Interviewer: The target is a 2Fe-2S ferredoxin from Candidatus Kryptonia: MPVIDFAPLGVKIECEEGKTIFEVAKSNSIPIAESCNGDKICGHCRVQIIEGAENLSEPDFDEMKLMKEKNFSQDERLACAVKVYGDVRIKTSYW

The starting binder is an antibody Fv: VH: EVQLVESGGGLVKPGGSLKLSCTASGFTISKYNMSWVRQTPEKRLEWVAFIEKFSGDTYYPDTVKGRFTISRDNAENTLYLQMSSLKSEDTAIYYCARSYYGVLGYWGLGTTLTVSS VL: DIQMTQSPSSLSASLGGRVTITCKASQDIVDWLAWYQHKPGKGPRLLIHYGDILQPGIPSRFSGSGSGRDYSFSISNLEPEDVATYYCLQFFSRWSFGAGTKLELK

Backbone model:
């Protein structure tokens, strides 16, 4: 089962494949889940992928367009849209 | 250290079939979207097949749809292109390529298919 | 299908010089465009992606620009190793390549 490492928090959460980072964070009371509410149009769902980007779903056109409009770096994703299929390490600016 | 090595090219008569292979090293093939792209004798590059990493869903342009099938063997870390009902227009160098966010970042050296009477 | 019109089909330039290649898309591709170098006997080599982002390990004398439908690629301070064919690729809707530009040195 995939493991999401919320690196700055020192927390590792095991999840089912195909869950979004937002869903897993919300289910485990990680701050991003509660502050974001999963709206795909908000920029504050932003997470930085430290390791394991290849274990994540690729963004569709709508995600890519929003990420470009909000000036995401190459290593950033929308937590409410990105699905997890293997181990990944992530951080945000507020952890 | 990412490597892609195509094989299986050759000479085939029109209407014939051929299966190409692409062996990957330095990465796990099932963790990346993979494509086949061909270069025609006129030096044009054309996409011909795509397989999505986790779902295994496949996509083709109309020019080859129904005749070409992309597949993979994750245990052997190998991508395949099964081609049938071959036409002279299918003569090309065939490359496998690793896709990331739509960008084809790593390519093999190619294998040549010639379709000729 | 998105058509990519690449110009010129060939060009010749001096060592140390500068060249510019253009690609025009049949519709807005929102910077989802890459540039490749291709030499005989090798696979294409990614130089630039998302219109203007240089691939790691590629010299800064390669650059890209443009938006919407109109994109440009430039090589400055030309070196002998730059002799190749160059292609643009849109990845907005599957893939379409430009016809290629063959670069030669005088």
């Amino acid at each position: 089962m995939p493991v999401i490492d919320f690196a700055p928090l020192g927390v590792k959460i095991e999840c089912e494949e195909g869950k979004t980072i937002f869903e897993v964070a919300k289910s485990n009371s990680i701050p991003i889940a509660e502050s974001c509410n999963g709206d795909k149009i908000c920029g504050h769902c932003r997470v930085q992928i430290i390791e394991g980007a290849e274990n994540l779903s690729e963004p569709d056109f709508d995600e890519m367009k929003l990420m470009k409009e909000k000036n995401f770096s190459q290593d950033e994703r929308l937590a409410c849209a990105v699905k997890v299929y293997g181990d990944v390490r992530i951080k945000t600016s507020y952890w | 250290e990412v490597q892609l090595v195509e094989s299986g090219g050759g000479l085939v008569k029109p209407g014939g079939s051929l299966k190409l292979s692409c062996t990957a090293s330095g990465f796990t093939i099932s963790k990346y979207n993979m494509s086949w792209v061909r270069q025609t004798p006129e030096k044009r590059l054309e996409w011909v097949a795509f397989i999505e990493k986790f779902s295994g869903d496949t996509y083709y342009p109309d020019t080859v749809k129904g005749r070409f099938t992309i597949s993979r063997d994750n245990a052997e870390n190998t991508l395949y292109l099964q081609m049938s009902s071959l036409k002279s227009e299918d003569t090309a160098i065939y490359y496998c390529a690793r896709s990331y966010y739509g960008v084809l970042g790593y390519w093999g050296l190619g294998t040549t298919l010639t379709v000729s009477s | 299908d998105i058509q990519m019109t690449q110009s010129p089909s060939s060009l010749s330039a001096s060592l140390g010089g500068r060249v510019t290649i253009t690609c025009k898309a049949s519709q807005d591709i929102v910077d989802w465009l890459a540039w490749y170098q291709h030499k005989p006997g090798k696979g294409p080599r990614l130089l630039i992606h998302y219109g203007d982002i240089l691939q790691p390990g590629i010299p800064s004398r390669f650059s890209g620009s443009g938006s919407g439908r109109d994109y440009s690629f430039s090589i400055s301070n030309l070196e002998p190793e730059d002799v190749a064919t160059y292609y643009c690729l849109q990845f907005f809707s599957r893939w379409s390549f430009g016809a290629g530009t063959k670069l030669e040195l005088k």

Where do they meet?

Designer: The heavy chain covers target Glu54 through Pro59, plus Met64, Arg77 and Tyr85. The light chain meets target Phe61, Met64 and Lys68, in a helix. Numbering runs sequentially along each chain. All structures and binding effects here are computed, with none measured. Each mutant is compared with the reference, the best design so far.

Interviewer: Is predicted binding tighter or looser after light-chain Tyr50→Arg?

Designer: Neither, really. The tyrosine in CDR-L2 only grazes target Met64, and arginine only grazes target Gln74, so little seems at stake. The reference stands.

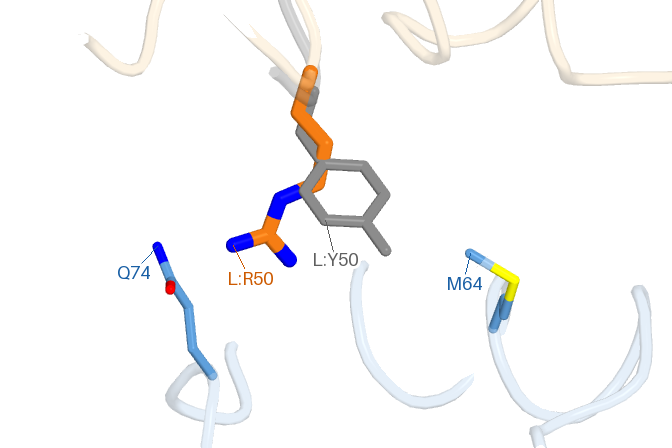
Light-chain Tyr50→Arg near target Met64 and Gln74, with the old side chain gray, the new one orange and target residues blue. Each close-up shows one of several predicted models, with close polar atoms joined by dashes; the description keeps to bonds found in a majority of the models.

Interviewer: Is heavy-chain Gly102→Met expected to enhance or reduce affinity?

Designer: It is expected to enhance it, and this becomes the reference. Glycine in CDR-H3 hardly reaches target Glu58, whereas methionine lies against target Asp60, Phe61 and Met64, probably filling empty space with a flexible, nonpolar chain. The light chain also gains packing, though heavy-chain Lys31 and Tyr101 lose hydrogen bonds to target Asn55 and Arg77, respectively.

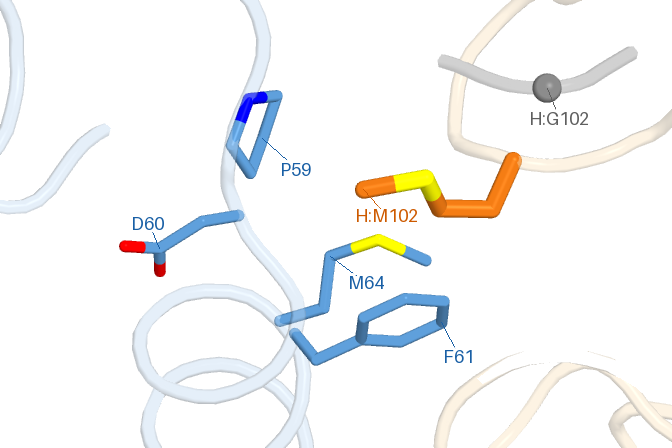
Heavy-chain Gly102→Met with target Pro59, Asp60, Phe61 and Met64.

Interviewer: Does heavy-chain Lys53→Ile improve predicted binding?

Designer: No, it is far worse, so lysine stays. This CDR-H2 residue hydrogen-bonds to the backbone of target Leu56 and rests against target Ser57 and Glu58. Isoleucine's side chain cannot donate that bond, and the mutant has no reliable placement on the target.

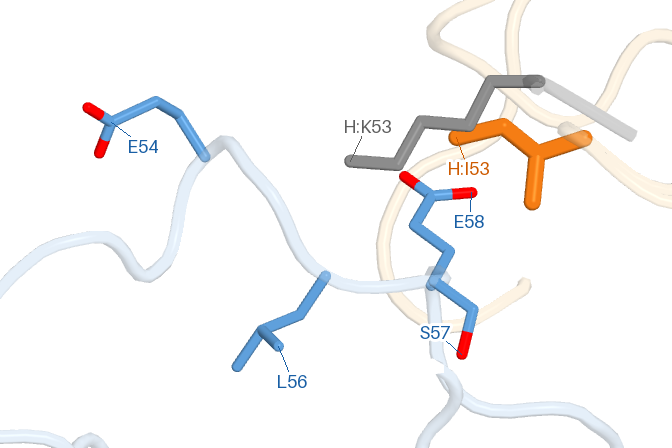
Heavy-chain Lys53→Ile with target Glu54, Leu56, Ser57 and Glu58.

Interviewer: Gain, loss or no change from heavy-chain Phe54→Met?

Designer: A large predicted loss. The CDR-H2 phenylalanine sits against target Asn55, Leu56 and Tyr85. With methionine the docking is uncertain, which suggests that a flexible chain cannot replace the flat ring.

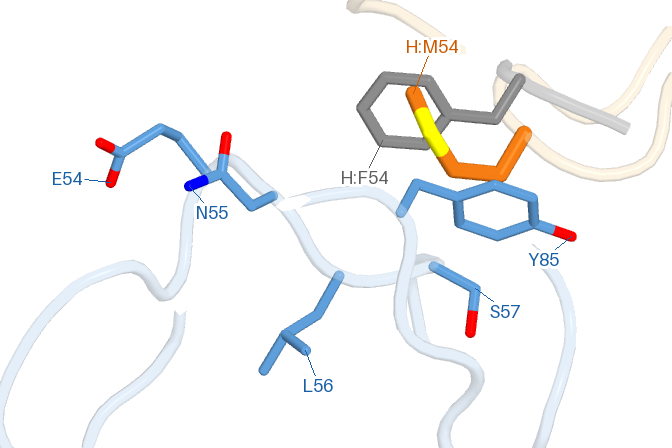
Heavy-chain Phe54→Met, laid onto the earlier design's pose, with target Glu54, Asn55, Leu56, Ser57 and Tyr85.

Interviewer: Is modelled binding preserved, improved or reduced following heavy-chain Tyr101→Gly?

Designer: Greatly reduced, with no trustworthy pose. This CDR-H3 tyrosine packs against target Glu58 and Pro59, and its backbone hydrogen-bonds to that glutamate. Glycine could still make the bond, but it offers no side chain and may loosen the loop.

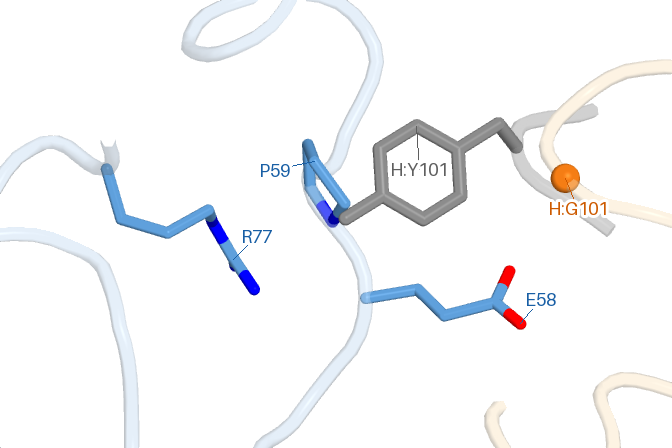
Heavy-chain Tyr101→Gly, laid onto the earlier design's pose, with target Glu58, Pro59 and Arg77.

Interviewer: Tighter or looser after heavy-chain Lys53→Phe?

Designer: Far looser in the prediction, and the pose is unresolved. Like isoleucine, phenylalanine lacks a donor for the target Leu56 backbone and a positive charge to complement target Glu58. Hydrophobic bulk appears to be a poor substitute.

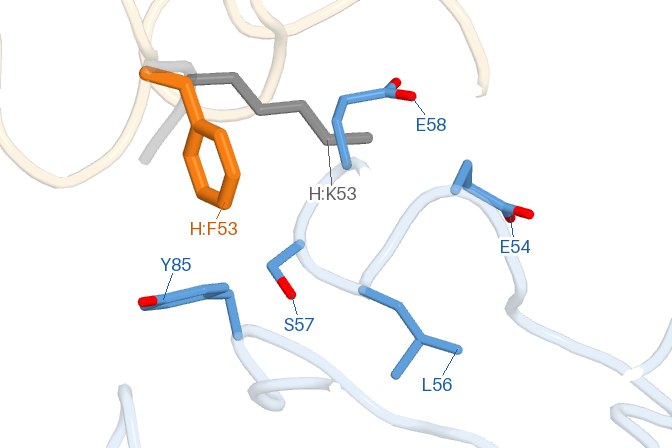
Heavy-chain Lys53→Phe with target Glu54, Leu56, Ser57, Glu58 and Tyr85.

Interviewer: Should we expect light-chain Phe92→Met to enhance or reduce affinity?

Designer: Expect it to reduce affinity. In the reference, this CDR-L3 ring leans on target Lys65, whose long hydrocarbon stem suits an aromatic face. Methionine gives that up and merely brushes target Phe61.

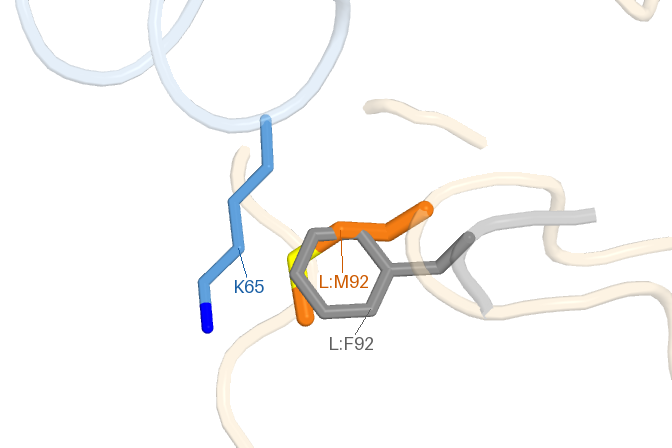
Light-chain Phe92→Met with target Lys65.

Interviewer: Does heavy-chain Phe54→Ala make the binder bind better?

Designer: No, it is predicted to bind much worse, and no convincing complex emerges. A methyl group presumably cannot cover the surface that the ring spans across target Asn55, Leu56 and Tyr85.

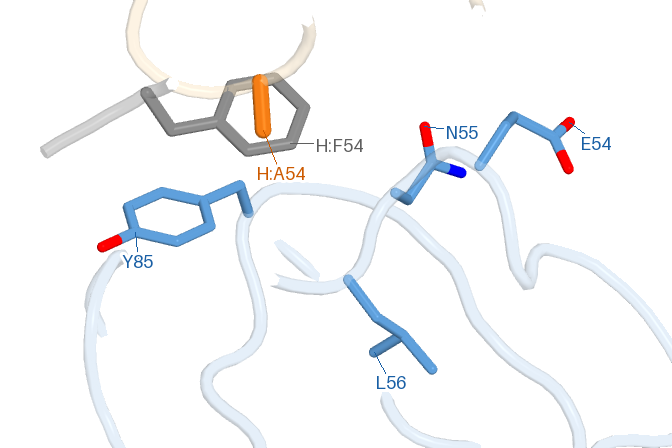
Heavy-chain Phe54→Ala with target Glu54, Asn55, Leu56 and Tyr85.

Interviewer: Gain, loss or no change from heavy-chain Asn33→Tyr?

Designer: A large computed loss. The small CDR-H1 asparagine hydrogen-bonds to target Glu58. Tyrosine may be too bulky for that space, though the mutant's placement is too doubtful to show it.

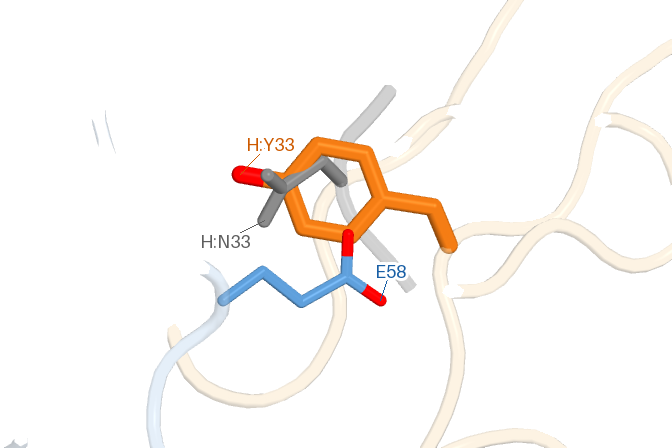
Heavy-chain Asn33→Tyr with target Glu58.

Interviewer: Is binding preserved, improved or reduced following heavy-chain Phe54→Val?

Designer: Sharply reduced in the model, with no dependable pose. Valine, methionine and alanine are all nonpolar, so the patch at target Leu56 and Tyr85 seems to need the ring's breadth and shape as well. Phenylalanine stays.

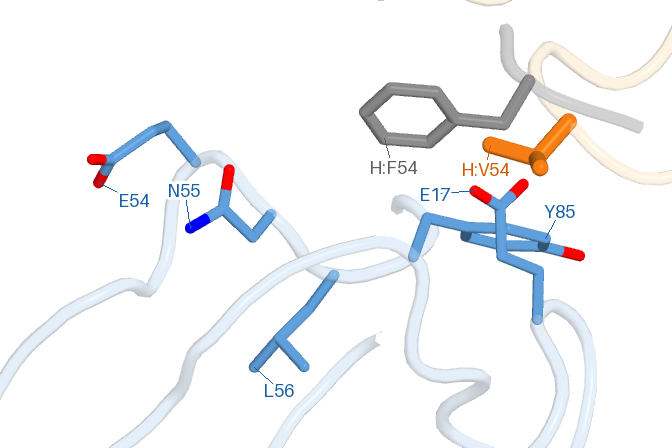
Heavy-chain Phe54→Val with target Glu17, Glu54, Asn55, Leu56 and Tyr85.

Interviewer: Tighter or looser after light-chain Phe92→His?

Designer: Looser, as predicted. Histidine packs against target Phe61 instead of Lys65. Light-chain Asp31 gains a salt bridge to target Lys68, and heavy-chain Tyr101 gains contact with target Met64, but these don't compensate. Both replacements here abandon target Lys65, which suggests that contact matters.

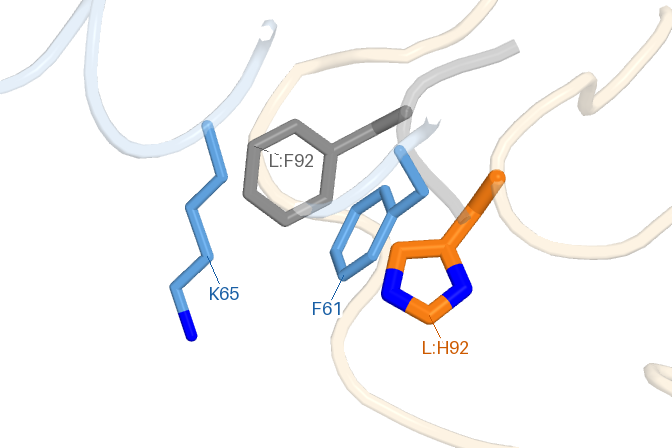
Light-chain Phe92→His with target Phe61 and Lys65.

Interviewer: Is light-chain Phe91→Tyr expected to be affinity-enhancing or affinity-reducing?

Designer: It is expected to be strongly reducing, and the binding mode becomes uncertain. This CDR-L3 phenylalanine only skims target Phe61 and Met64, so its contacts hardly explain that. Perhaps the added hydroxyl fits poorly in nonpolar surroundings.

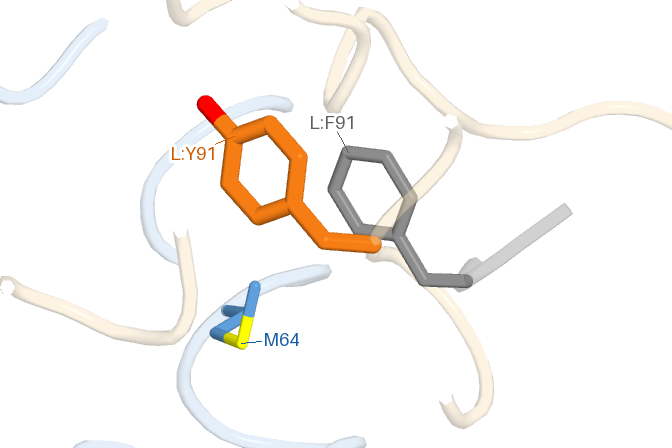
Light-chain Phe91→Tyr with target Met64.

Interviewer: Does light-chain Ser93→Ala help the binder hold its target?

Designer: No, predicted binding is far worse, without a credible pose. The CDR-L3 serine makes only glancing contact with target Phe61, which leaves the result unexplained.

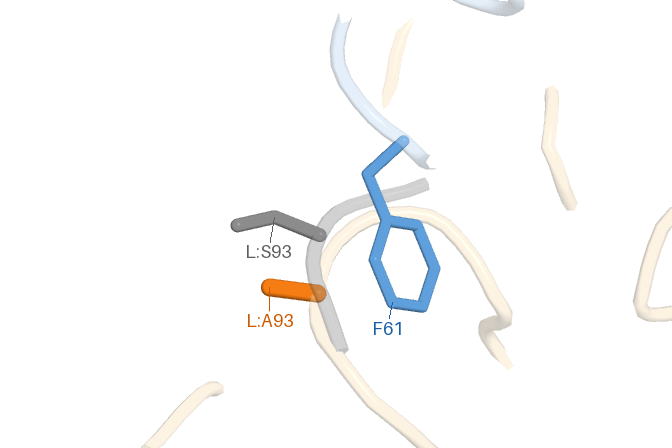
Light-chain Ser93→Ala with target Phe61.

Interviewer: Gain, loss or no change from light-chain Trp32→Phe?

Designer: A predicted gain, making this the reference, with heavy-chain Met102 carried along. The CDR-L1 tryptophan lies across target Met64, Lys65 and Lys68. Phenylalanine keeps target Met64 and Lys68, while light-chain Asp31 forms a salt bridge to the latter. The smaller ring may let those charges approach.

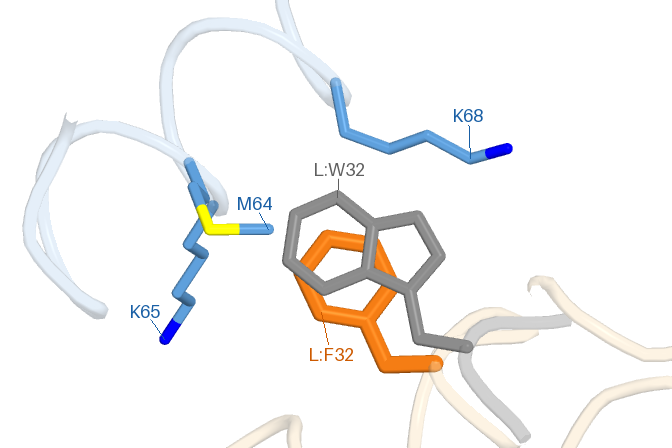
Light-chain Trp32→Phe with target Met64, Lys65 and Lys68.

Interviewer: Is predicted binding preserved, improved or reduced following light-chain Phe91→Thr?

Designer: Heavily reduced, and the docking is unreliable. In the current reference, the ring presses against target Met64, which short, polar threonine is unlikely to reach. Together with the tyrosine mutant, this suggests a need for a large, wholly nonpolar side chain.

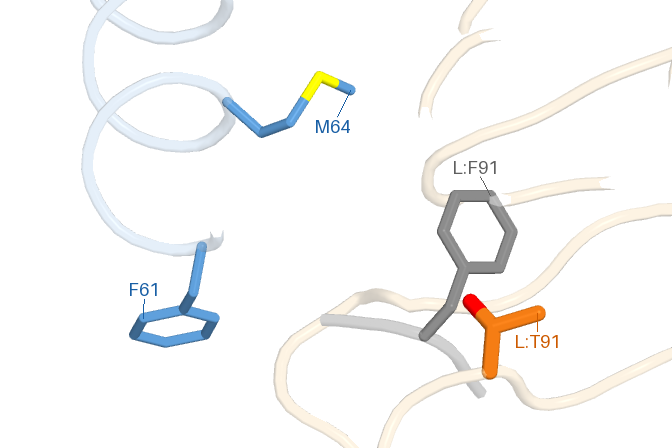
Light-chain Phe91→Thr with target Phe61 and Met64.

Interviewer: Tighter or looser after heavy-chain Tyr101→Arg?

Designer: Much tighter in the prediction, so this is the new reference. Arginine keeps the backbone hydrogen bond to target Glu58 and the packing against target Pro59 and Met64. Heavy-chain Tyr100 and Asn33 take over packing against that glutamate, although Asn33 loses its hydrogen bond. Unlike glycine, arginine has a long stem that can stand in for the ring. Yet its charge sits near target Arg77, which should repel it, so the contacts don't fully explain the gain.

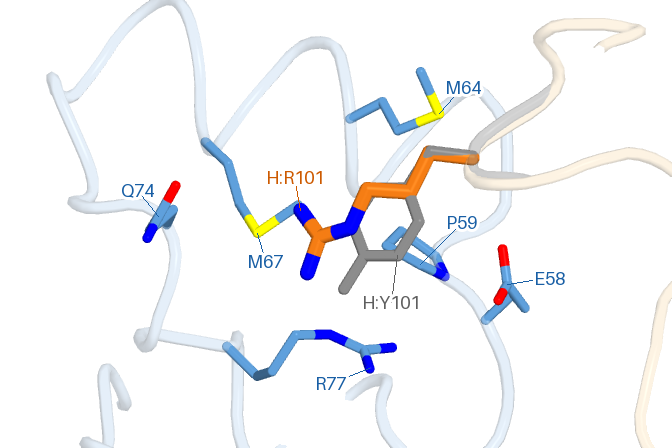
Heavy-chain Tyr101→Arg with target Glu58, Pro59, Met64, Met67, Gln74 and Arg77.

Interviewer: On this reference, is heavy-chain Asn33→Tyr expected to enhance or reduce affinity?

Designer: It is expected to reduce it greatly, as before. Both residues pack against target Glu58, and this time asparagine has no hydrogen bond to lose. Bulk is a plausible cause, but the contacts don't establish it.

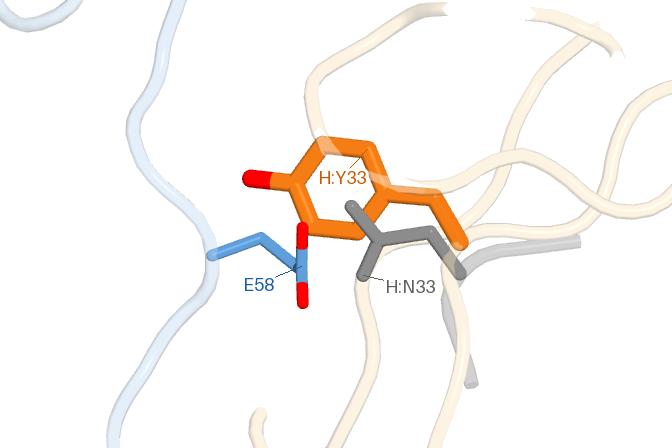
Heavy-chain Asn33→Tyr with target Glu58.

Interviewer: Does light-chain Ser93→Glu make the binder bind better?

Designer: No, predicted binding stays about the same, and serine is kept. Glutamate trades a faint touch on target Phe61 for a salt bridge with target Lys65. The cost of stripping water from both charges may cancel the benefit.

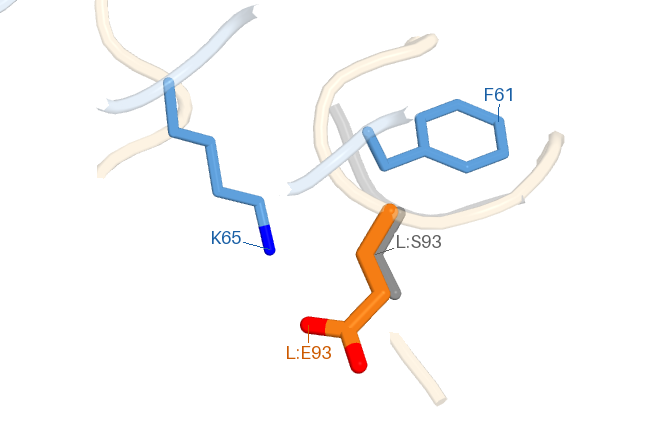
Light-chain Ser93→Glu with target Phe61 and Lys65.

Interviewer: Which design comes out best overall?

Designer: The one with the swaps heavy-chain Gly102→Met, heavy-chain Tyr101→Arg and light-chain Trp32→Phe. It has a confidently modelled interface and is predicted to bind far better than the start: VH: EVQLVESGGGLVKPGGSLKLSCTASGFTISKYNMSWVRQTPEKRLEWVAFIEKFSGDTYYPDTVKGRFTISRDNAENTLYLQMSSLKSEDTAIYYCARSYRMVLGYWGLGTTLTVSS VL: DIQMTQSPSSLSASLGGRVTITCKASQDIVDFLAWYQHKPGKGPRLLIHYGDILQPGIPSRFSGSGSGRDYSFSISNLEPEDVATYYCLQFFSRWSFGAGTKLELK

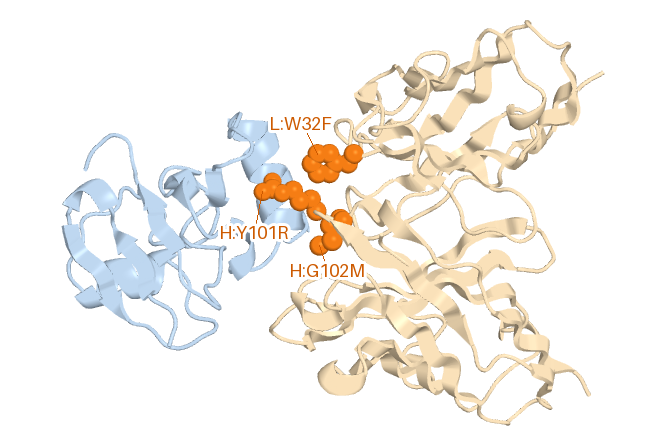
The whole final complex, with the target pale blue, the binder pale orange and side chains that differ from the start as orange spheres.

Interviewer: So what does this target want from a binder?

Designer: Along the target's Asn55 to Pro59 stretch, the predictions favor heavy-chain Lys53, which bonds to the Leu56 backbone and forms a salt bridge with Glu58. They also favor the ring of heavy-chain Phe54 against target Leu56 and Tyr85, and a compact heavy-chain Asn33 beside target Glu58. Long side chains suit CDR-H3, with heavy-chain Arg101 over target Pro59 and Met64, and heavy-chain Met102 against target Asp60, Phe61 and Met64.

On the target's helix, they favor phenylalanines at light-chain 32, 91 and 92, covering target Met64, Lys65 and Lys68, with light-chain Asp31 pairing with that last lysine.

They disfavor hydrophobic replacements at heavy-chain 53, losing the ring at heavy-chain 54, tyrosine at heavy-chain 33 and glycine at heavy-chain 101. The same goes for hydroxyl-bearing residues at light-chain 91, methionine or histidine at light-chain 92, and alanine at light-chain 93. Adding charge at the fringe, at light-chain 50 or 93, brings no predicted benefit.